Designing a nanobody against tRNA (guanosine(18)-2'-O)-methyltransferase

A phenylalanine on a strand of tRNA (guanosine(18)-2'-O)-methyltransferase is the landmark of this site, with acidic residues just before it and a proline-containing loop nearby. The binder is a nanobody, and each step compares a variant with the parent sequence, the best design so far. All structures and binding effects described here come from computation, not experiment.

Target sequence: MIEEQHLLTYLEGFITQERKERFSQILAQRTQYFTVAIEDIFQMHNTSAVVRTCEVFGVQTTHIIEKKYGKRLDSKIAMGAEKWVTIKRYSNTQSCIEELKLQGYRIVATVPAPSAIPLEHFNIDAKSAFFFGTERDGLSQEVISQADEFLTIPMVGFTESLNISVSVAIILQYLTNKLRKSSINWRLSKEEELLLQLQWTKNSVRSLTDVLSRYYSTKKL

Starting nanobody: QVQLVESGGGSVQAGGSLRLSCAASGSDFILYSVGWFRQAPGKEREGVAALAVKSGNTYYANSVKGRFTVSLDNAKNTVYLQMNSLKPEDTALYYCAALARLRDSSSGGSGDQYWGQGTQVTVSA

Here is the predicted structure of the unmutated complex.
Amino acid sequence: MIEEQHLLTYLEGFITQERKERFSQILAQRTQYFTVAIEDIFQMHNTSAVVRTCEVFGVQTTHIIEKKYGKRLDSKIAMGAEKWVTIKRYSNTQSCIEELKLQGYRIVATVPAPSAIPLEHFNIDAKSAFFFGTERDGLSQEVISQADEFLTIPMVGFTESLNISVSVAIILQYLTNKLRKSSINWRLSKEEELLLQLQWTKNSVRSLTDVLSRYYSTKKL
Amino acid sequence: QVQLVESGGGSVQAGGSLRLSCAASGSDFILYSVGWFRQAPGKEREGVAALAVKSGNTYYANSVKGRFTVSLDNAKNTVYLQMNSLKPEDTALYYCAALARLRDSSSGGSGDQYWGQGTQVTVSA
Repeated sequence: MIEEQHLLTYLEGFITQERKERFSQILAQRTQYFTVAIEDIFQMHNTSAVVRTCEVFGVQTTHIIEKKYGKRLDSKIAMGAEKWVTIKRYSNTQSCIEELKLQGYRIVATVPAPSAIPLEHFNIDAKSAFFFGTERDGLSQEVISQADEFLTIPMVGFTESLNISVSVAIILQYLTNKLRKSSINWRLSKEEELLLQLQWTKNSVRSLTDVLSRYYSTKKL
Repeated sequence: QVQLVESGGGSVQAGGSLRLSCAASGSDFILYSVGWFRQAPGKEREGVAALAVKSGNTYYANSVKGRFTVSLDNAKNTVYLQMNSLKPEDTALYYCAALARLRDSSSGGSGDQYWGQGTQVTVSA
């Protein structure tokens, strides 16, 4: 961390004080306490809308599960939002679940079923990963069998499901608002903040390669 | 398929108690979430209580908090609703509900919603 702080201090000389302050303001509102996982095996959704929703509500990491993934993220779709959020991709659901469990997240399956826990009564006292499936098929049995909690958005119309990005927005707006009003330690650690601030500063420095070359040349002593 | 059978309804005076039971049975199945709903004549069905099976976490409607308790006996696949301090406003047909999946289901997906036939609770003033 000392090396990262030293580099950050150097790179901050290449951005405005206004931008530096903006990064600090936004980082103060970021959380890893909640995260989102999209099970979109057949790539039927516009994942850029989900990523932008996570960014807007301060949820730092979005997990995307795609069976036929590669470098399929369209740079035009993720443009802007991918600079400020962490996107993790998985070729299968089990890998995503295992990673999230290792990081200490309970697995929360979002489902349309009325017998699930309604959003307004959902308990936020544990670090949570919210899984979203397709509108037609929902979440796989693999997610459902490993879920610790089941969450629903109560609906009263003829239509029994919402667009995935709308569902993410409703859940994240409600739960992050509840989280920020709570006594839960939801903010980023010092280490997390430093690494993100460094990445965001790098994203903002023109001719970054040349700047880094000069930095490392002067540091080789 | 999964069958949900409610029992324990009946008539009671205000201030009394009842315990409803909901036995889940059928072909090899997995329960994910269970709950209780009620419907009074001329009114919409409303959620009363729910329980997430794996975690044991519970939810209650505001109108019943502190008076009703939902629980599950995993060995018997039976969910209970303990109803204390009953009021005439609690008079309704009470339904058991579950999110469950048959192990051999070809339909796949996140499981299916199942409903019981209901048991009547009548609370007299």

Residues are numbered sequentially along each chain, not by an antibody scheme. Every change is made in the binder.

Step 1. What happens with K to L at position 54, R to H at position 101 and Q to I at position 113? Result: the combination is predicted to impair binding. In the parent sequence, K54 in CDR2 forms a salt bridge with target D148 and hydrogen-bonds to the Q146 backbone, despite lying near the target's positive K101. In CDR3, R101 hydrogen-bonds to target Q141, and Q113 to target S115. Losing these polar links may be the cost, but the variant cannot be placed reliably and no single change can be blamed.

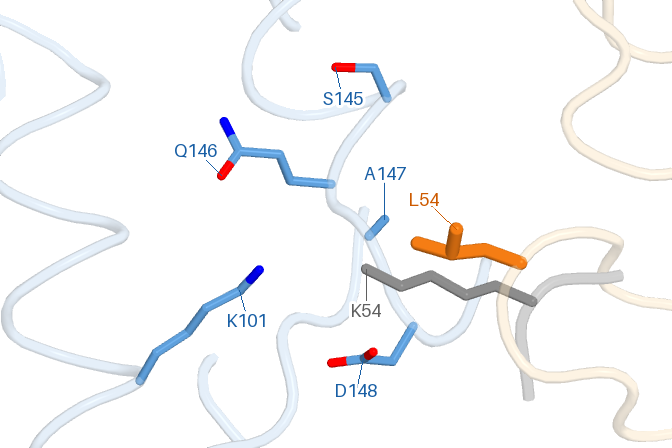
K to L at position 54 near target K101, Q146 and D148, with the old side chain gray, the new one orange and target residues blue. Each close-up shows one of several predicted models, with close polar atoms joined by dashes; the text follows the consensus of the predictions, so the two can differ.

Step 2. How does A to L at position 98 affect binding? Result: predicted binding is weaker. This CDR3 alanine only grazes target S115. Leucine may be too bulky for the space, though the variant's position is too uncertain to confirm a clash.

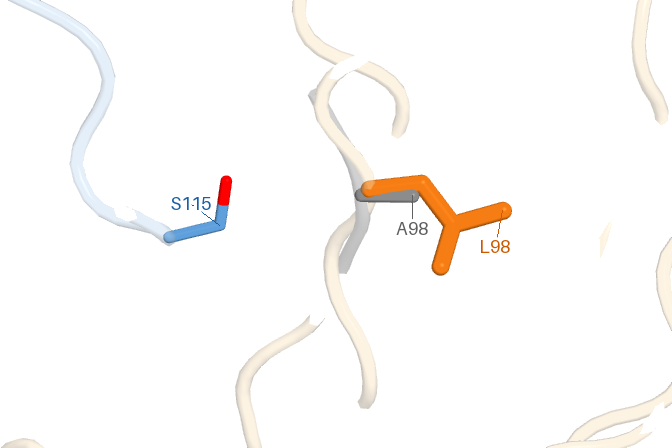
A to L at position 98, with target S115.

Step 3. What follows from S to A at position 105, in CDR3? Result: the change is predicted to be strongly deleterious. S105 has no consistent contact with the target, and the variant has no dependable binding mode. The contacts do not explain the loss.

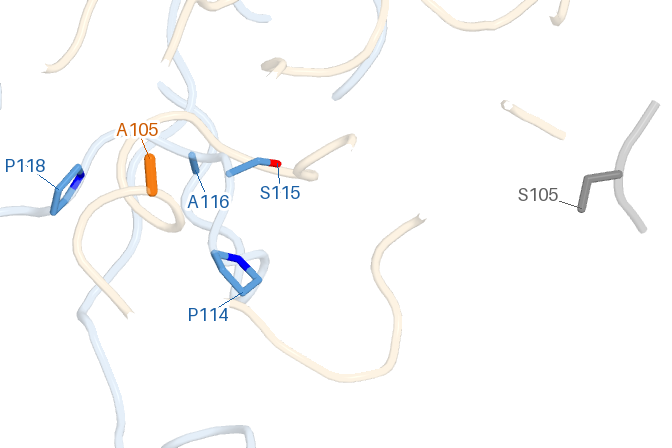
S to A at position 105, overlaid on the parent's pose, with target P114, S115, A116 and P118.

Step 4. What does Y to I at position 59 do? Result: predicted binding is much weaker. Y59 in CDR2 rests against target P118 and H121, ring-shaped partners that suit an aromatic side chain. The shorter, branched isoleucine probably cannot cover that surface, although no reliable pose emerges to show it.

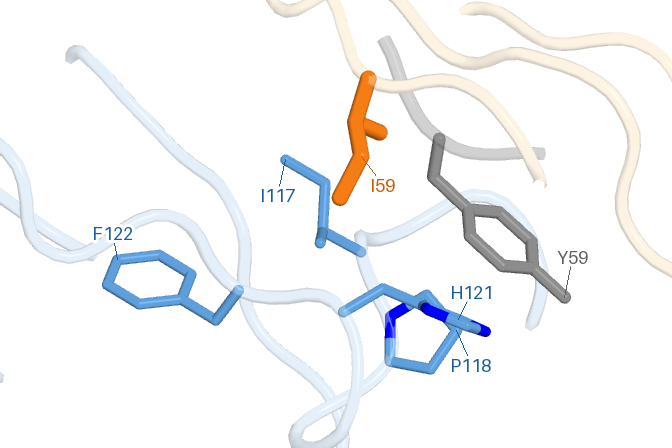
Y to I at position 59, with target I117, P118, H121 and F122.

Step 5. How does the design respond to S to R at position 110? Result: the change is predicted to be neutral. S110 in CDR3 makes a backbone-to-backbone hydrogen bond with target L139 and lies against I144. Arginine keeps neither contact and only brushes target E160, which suggests that the serine's interactions are dispensable.

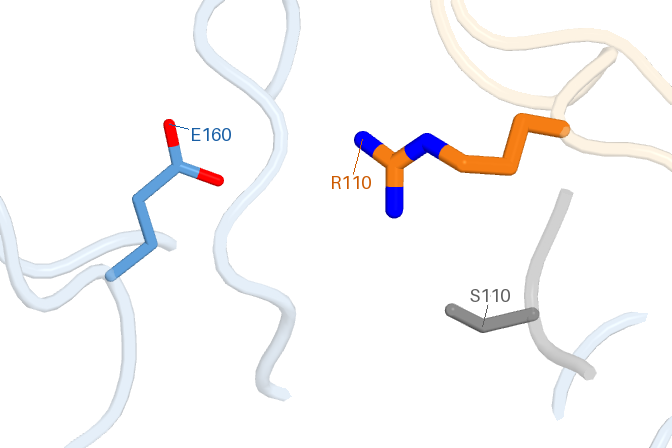
S to R at position 110, with the old binder overlaid on the new pose and target E160 drawn.

Step 6. What is the effect of Y to F at position 59? Result: it is predicted to impair binding. Phenylalanine retains the ring that meets target P118 and H121, yet the variant cannot be positioned with confidence. The penalty is smaller than with isoleucine, so both ring and hydroxyl may contribute, although no hydrogen bond is evident for the hydroxyl.

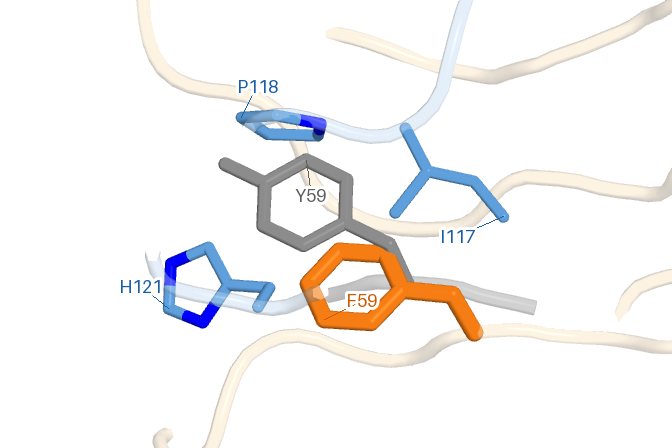
Y to F at position 59, with target I117, P118 and H121.

Step 7. What comes of A to K at position 50, in CDR2? Result: predicted binding is essentially unchanged. Alanine scarcely reaches target S115, whereas lysine hydrogen-bonds to the backbone of P114 and A116 and lies along S115 and I117. Binder Y59, meanwhile, loses its contact with target P118. The cost of confining a charge may offset the new bonds. The parent sequence is still the starting nanobody.

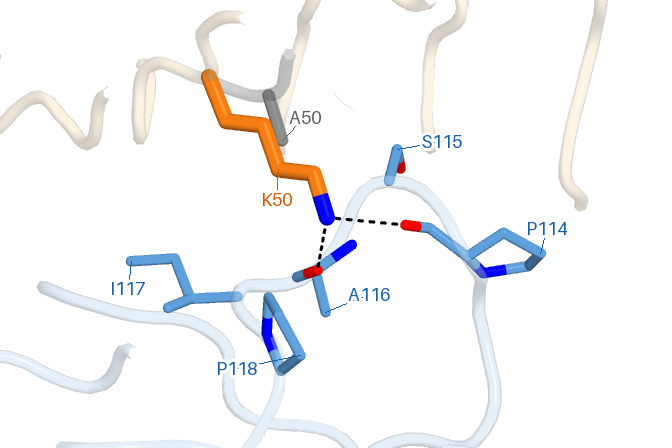
A to K at position 50, with target residues P114 through P118.

Step 8. What happens when A to S at position 50 accompanies S to A at position 110? Result: the pair is predicted to be beneficial, and both enter the parent sequence. S50 lightly touches the target loop from S115 to P118. A110 gives up the backbone bond to target L139 but stays against I144, a suitable neighbour for a methyl group. Binder G108 gains a backbone-to-backbone hydrogen bond with target Q141, while Y59 leaves target P118. A resettling of CDR3 may help, but the two changes cannot be credited separately.

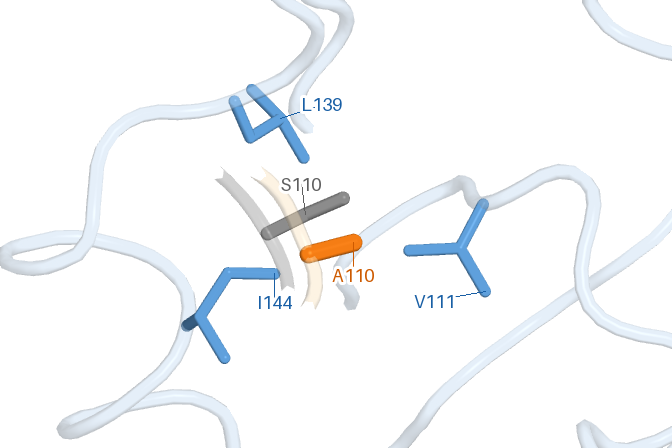
S to A at position 110, with target V111, L139 and I144.

Step 9. How do K to G at position 54 and G to R at position 108 act together? Result: they are predicted to impair binding severely. In the parent sequence, K54 bonds to the target's Q146 backbone and G108 to its Q141 backbone. The variant finds no trustworthy pose. Glycine may loosen CDR2, or arginine may disturb the shape of CDR3; this step cannot distinguish the two.

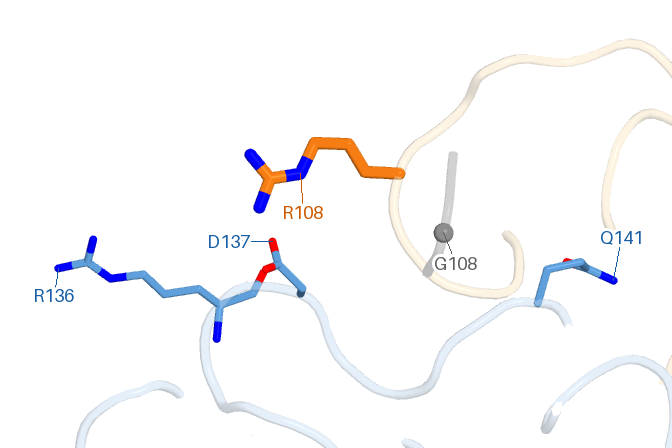
G to R at position 108, overlaid on the parent's pose, with target R136, D137 and Q141.

Step 10. What does S to K at position 33, in CDR1, bring? Result: predicted binding is much stronger, and K33 joins the parent sequence. Serine hydrogen-bonds to the target's S115 backbone. Lysine instead lays its hydrocarbon chain against S115 and F150 and forms a salt bridge with E149, plausibly satisfying a nonpolar surface and an acid at once. Binder Y32, K54 and S55 gain packing with target S145, Q146 and D148, respectively. In exchange, binder F37 leaves target P114, and the hydrogen bonds from K54 to Q146 and from S55 to E149 disappear.

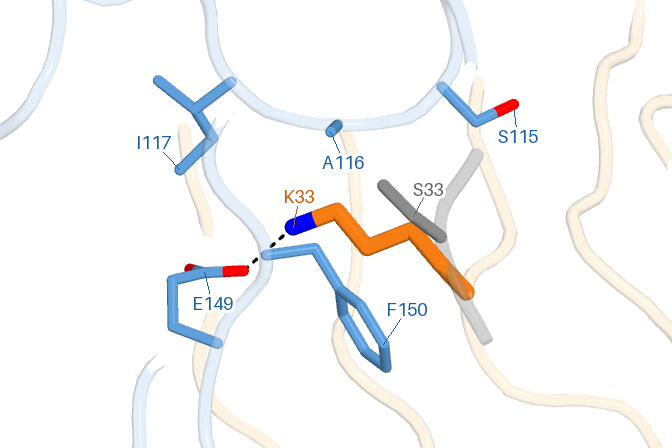
S to K at position 33, with target S115, E149 and F150.

Step 11. What follows from K to S at position 33, S to I at position 50 and A to F at position 52? Result: the set is predicted to improve binding and becomes the parent sequence. S33 gives up the salt bridge, recovers its bond to the target's S115 backbone and still touches F150. I50 rests on target S115 and A116, where serine has no lasting contact. In CDR2, A52 meets only target E149, but F52 spans I117, E149 and F150. Binder F37 regains target P114 and N57 packs against E149, while Q113 loses packing with S115. Fuller nonpolar coverage may outweigh the lost salt bridge, though no change is tested alone.

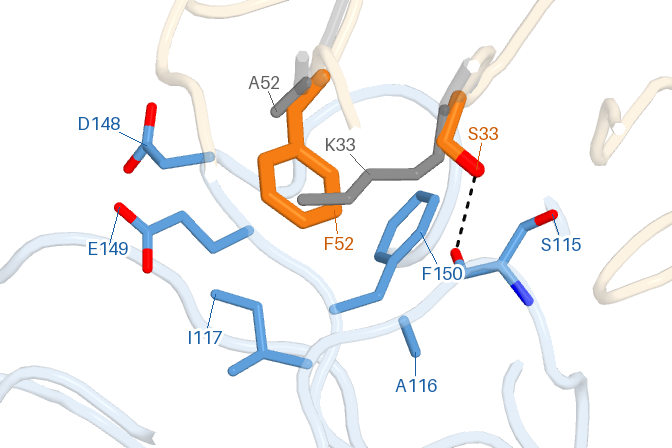
A to F at position 52 and K to S at position 33, with target S115, I117, E149 and F150.

Step 12. How does L to H at position 99, in CDR3, fare? Result: it is predicted to be highly deleterious. Both side chains lie against target F150, so the contacts alone do not account for the drop. A polar ring may suit this hydrophobic spot less well than leucine does.

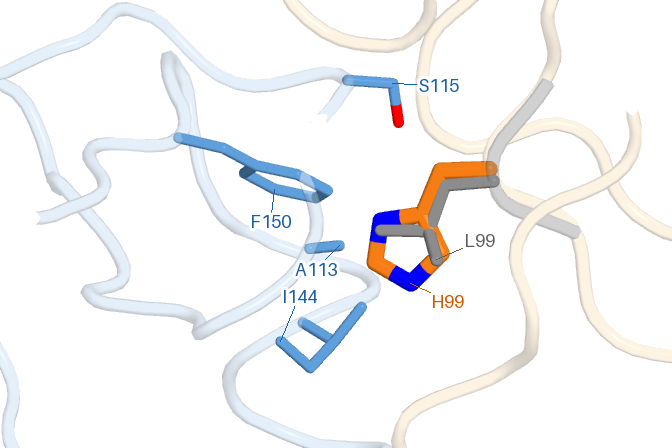
L to H at position 99, with target A113, S115, I144 and F150.

Step 13. What is the effect of F to Y at position 52 with G to S at position 109? Result: predicted binding is far weaker. Y52 adds a hydrogen bond to the target's I117 backbone and keeps its packing with I117 and F150, but leaves E149. In CDR3, G109 skims target L139, Q141 and I144, and S109 only Q141. Binder S33 loses target S115 and F150, and I50 loses A116. The added hydroxyl at position 52 may displace these neighbours, but S109 could also contribute.

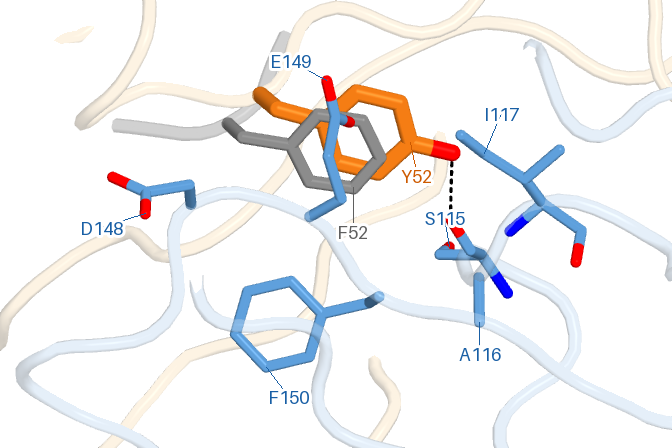
F to Y at position 52, with target S115, A116, I117, E149 and F150.

Step 14. What does K to G at position 54 do alone? Result: it is predicted to impair binding greatly. By now, K54's only notable feature is its proximity to the like-charged target K101, so removing it might seem helpful. Instead the nanobody adopts a different pose, with G54 bonding backbone to backbone with target R136. The parent's contacts do not explain this; lysine may help maintain CDR2's shape or the binder's orientation.

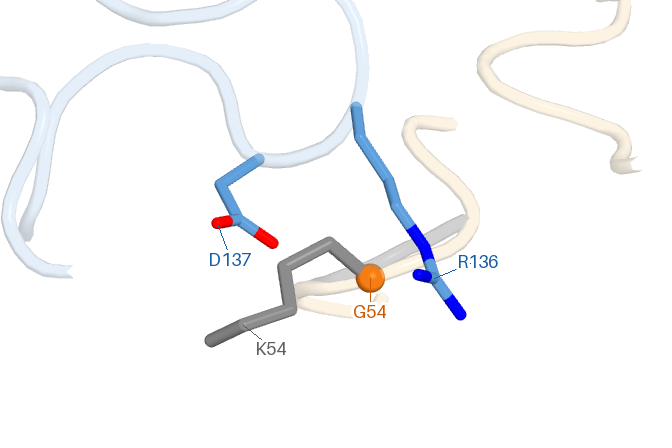
K to G at position 54, with the old binder overlaid on the new pose and target R136 and D137 drawn.

Step 15. What comes of F to Y at position 52, L to Y at position 99 and A to S at position 110? Result: together they are predicted to be strongly deleterious. Y52 again keeps target I117 and F150 but loses E149. Y99 extends beyond F150 to target V111 and A113, while S110 trades alanine's packing on I144 for glancing contacts with L139 and I144. Binder S33 loses target F150, and I50 loses A116. These losses echo step 13 and cast suspicion on Y52 without isolating it.

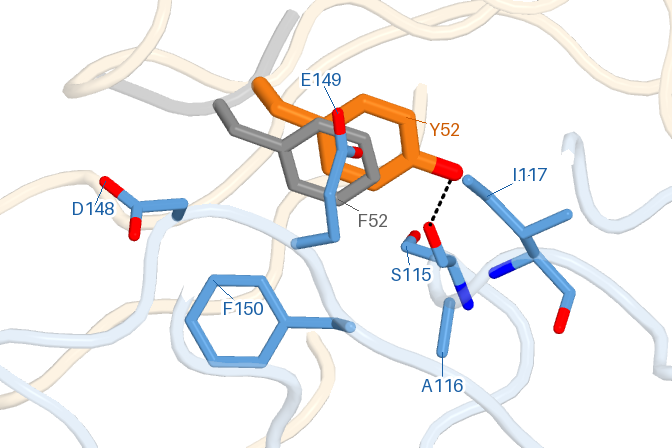
F to Y at position 52 in the triple variant, with target I117, E149 and F150.

The best design overall comes from step 11, with much stronger predicted binding than the start and a confidently modelled interface. Its net changes are A to I at position 50, A to F at position 52 and S to A at position 110.

Final nanobody: QVQLVESGGGSVQAGGSLRLSCAASGSDFILYSVGWFRQAPGKEREGVAILFVKSGNTYYANSVKGRFTVSLDNAKNTVYLQMNSLKPEDTALYYCAALARLRDSSSGGAGDQYWGQGTQVTVSA

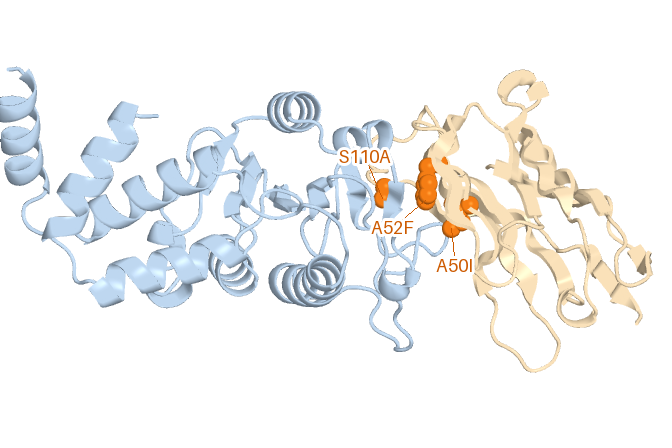
The final complex, with the target pale blue, the binder pale orange and side chains that differ from the start as orange spheres.

For this target, the predictions favor nonpolar coverage of F150 and the loop from P114 to P118. Binder Y32, F52 and L99 surround F150, I50 meets S115 and A116, and framework F37 and W115 cover P114. Tyrosine is preferred at binder position 59, against target P118 and H121, while a small A110 is enough to meet I144.

Polar binder residues complete the modelled interface: S33 and Q113 bond to target S115, S55 to the D148 backbone and N57 to E149. Lysine at position 33 is a favorable way to reach E149 when positions 50 and 52 are small. The predictions also favor keeping binder K54 and S105, for reasons the contacts leave unclear. They argue against leucine at position 98, histidine at position 99 and, less certainly because they never appear alone, tyrosine at position 52 or 99 and replacements for G108 or G109.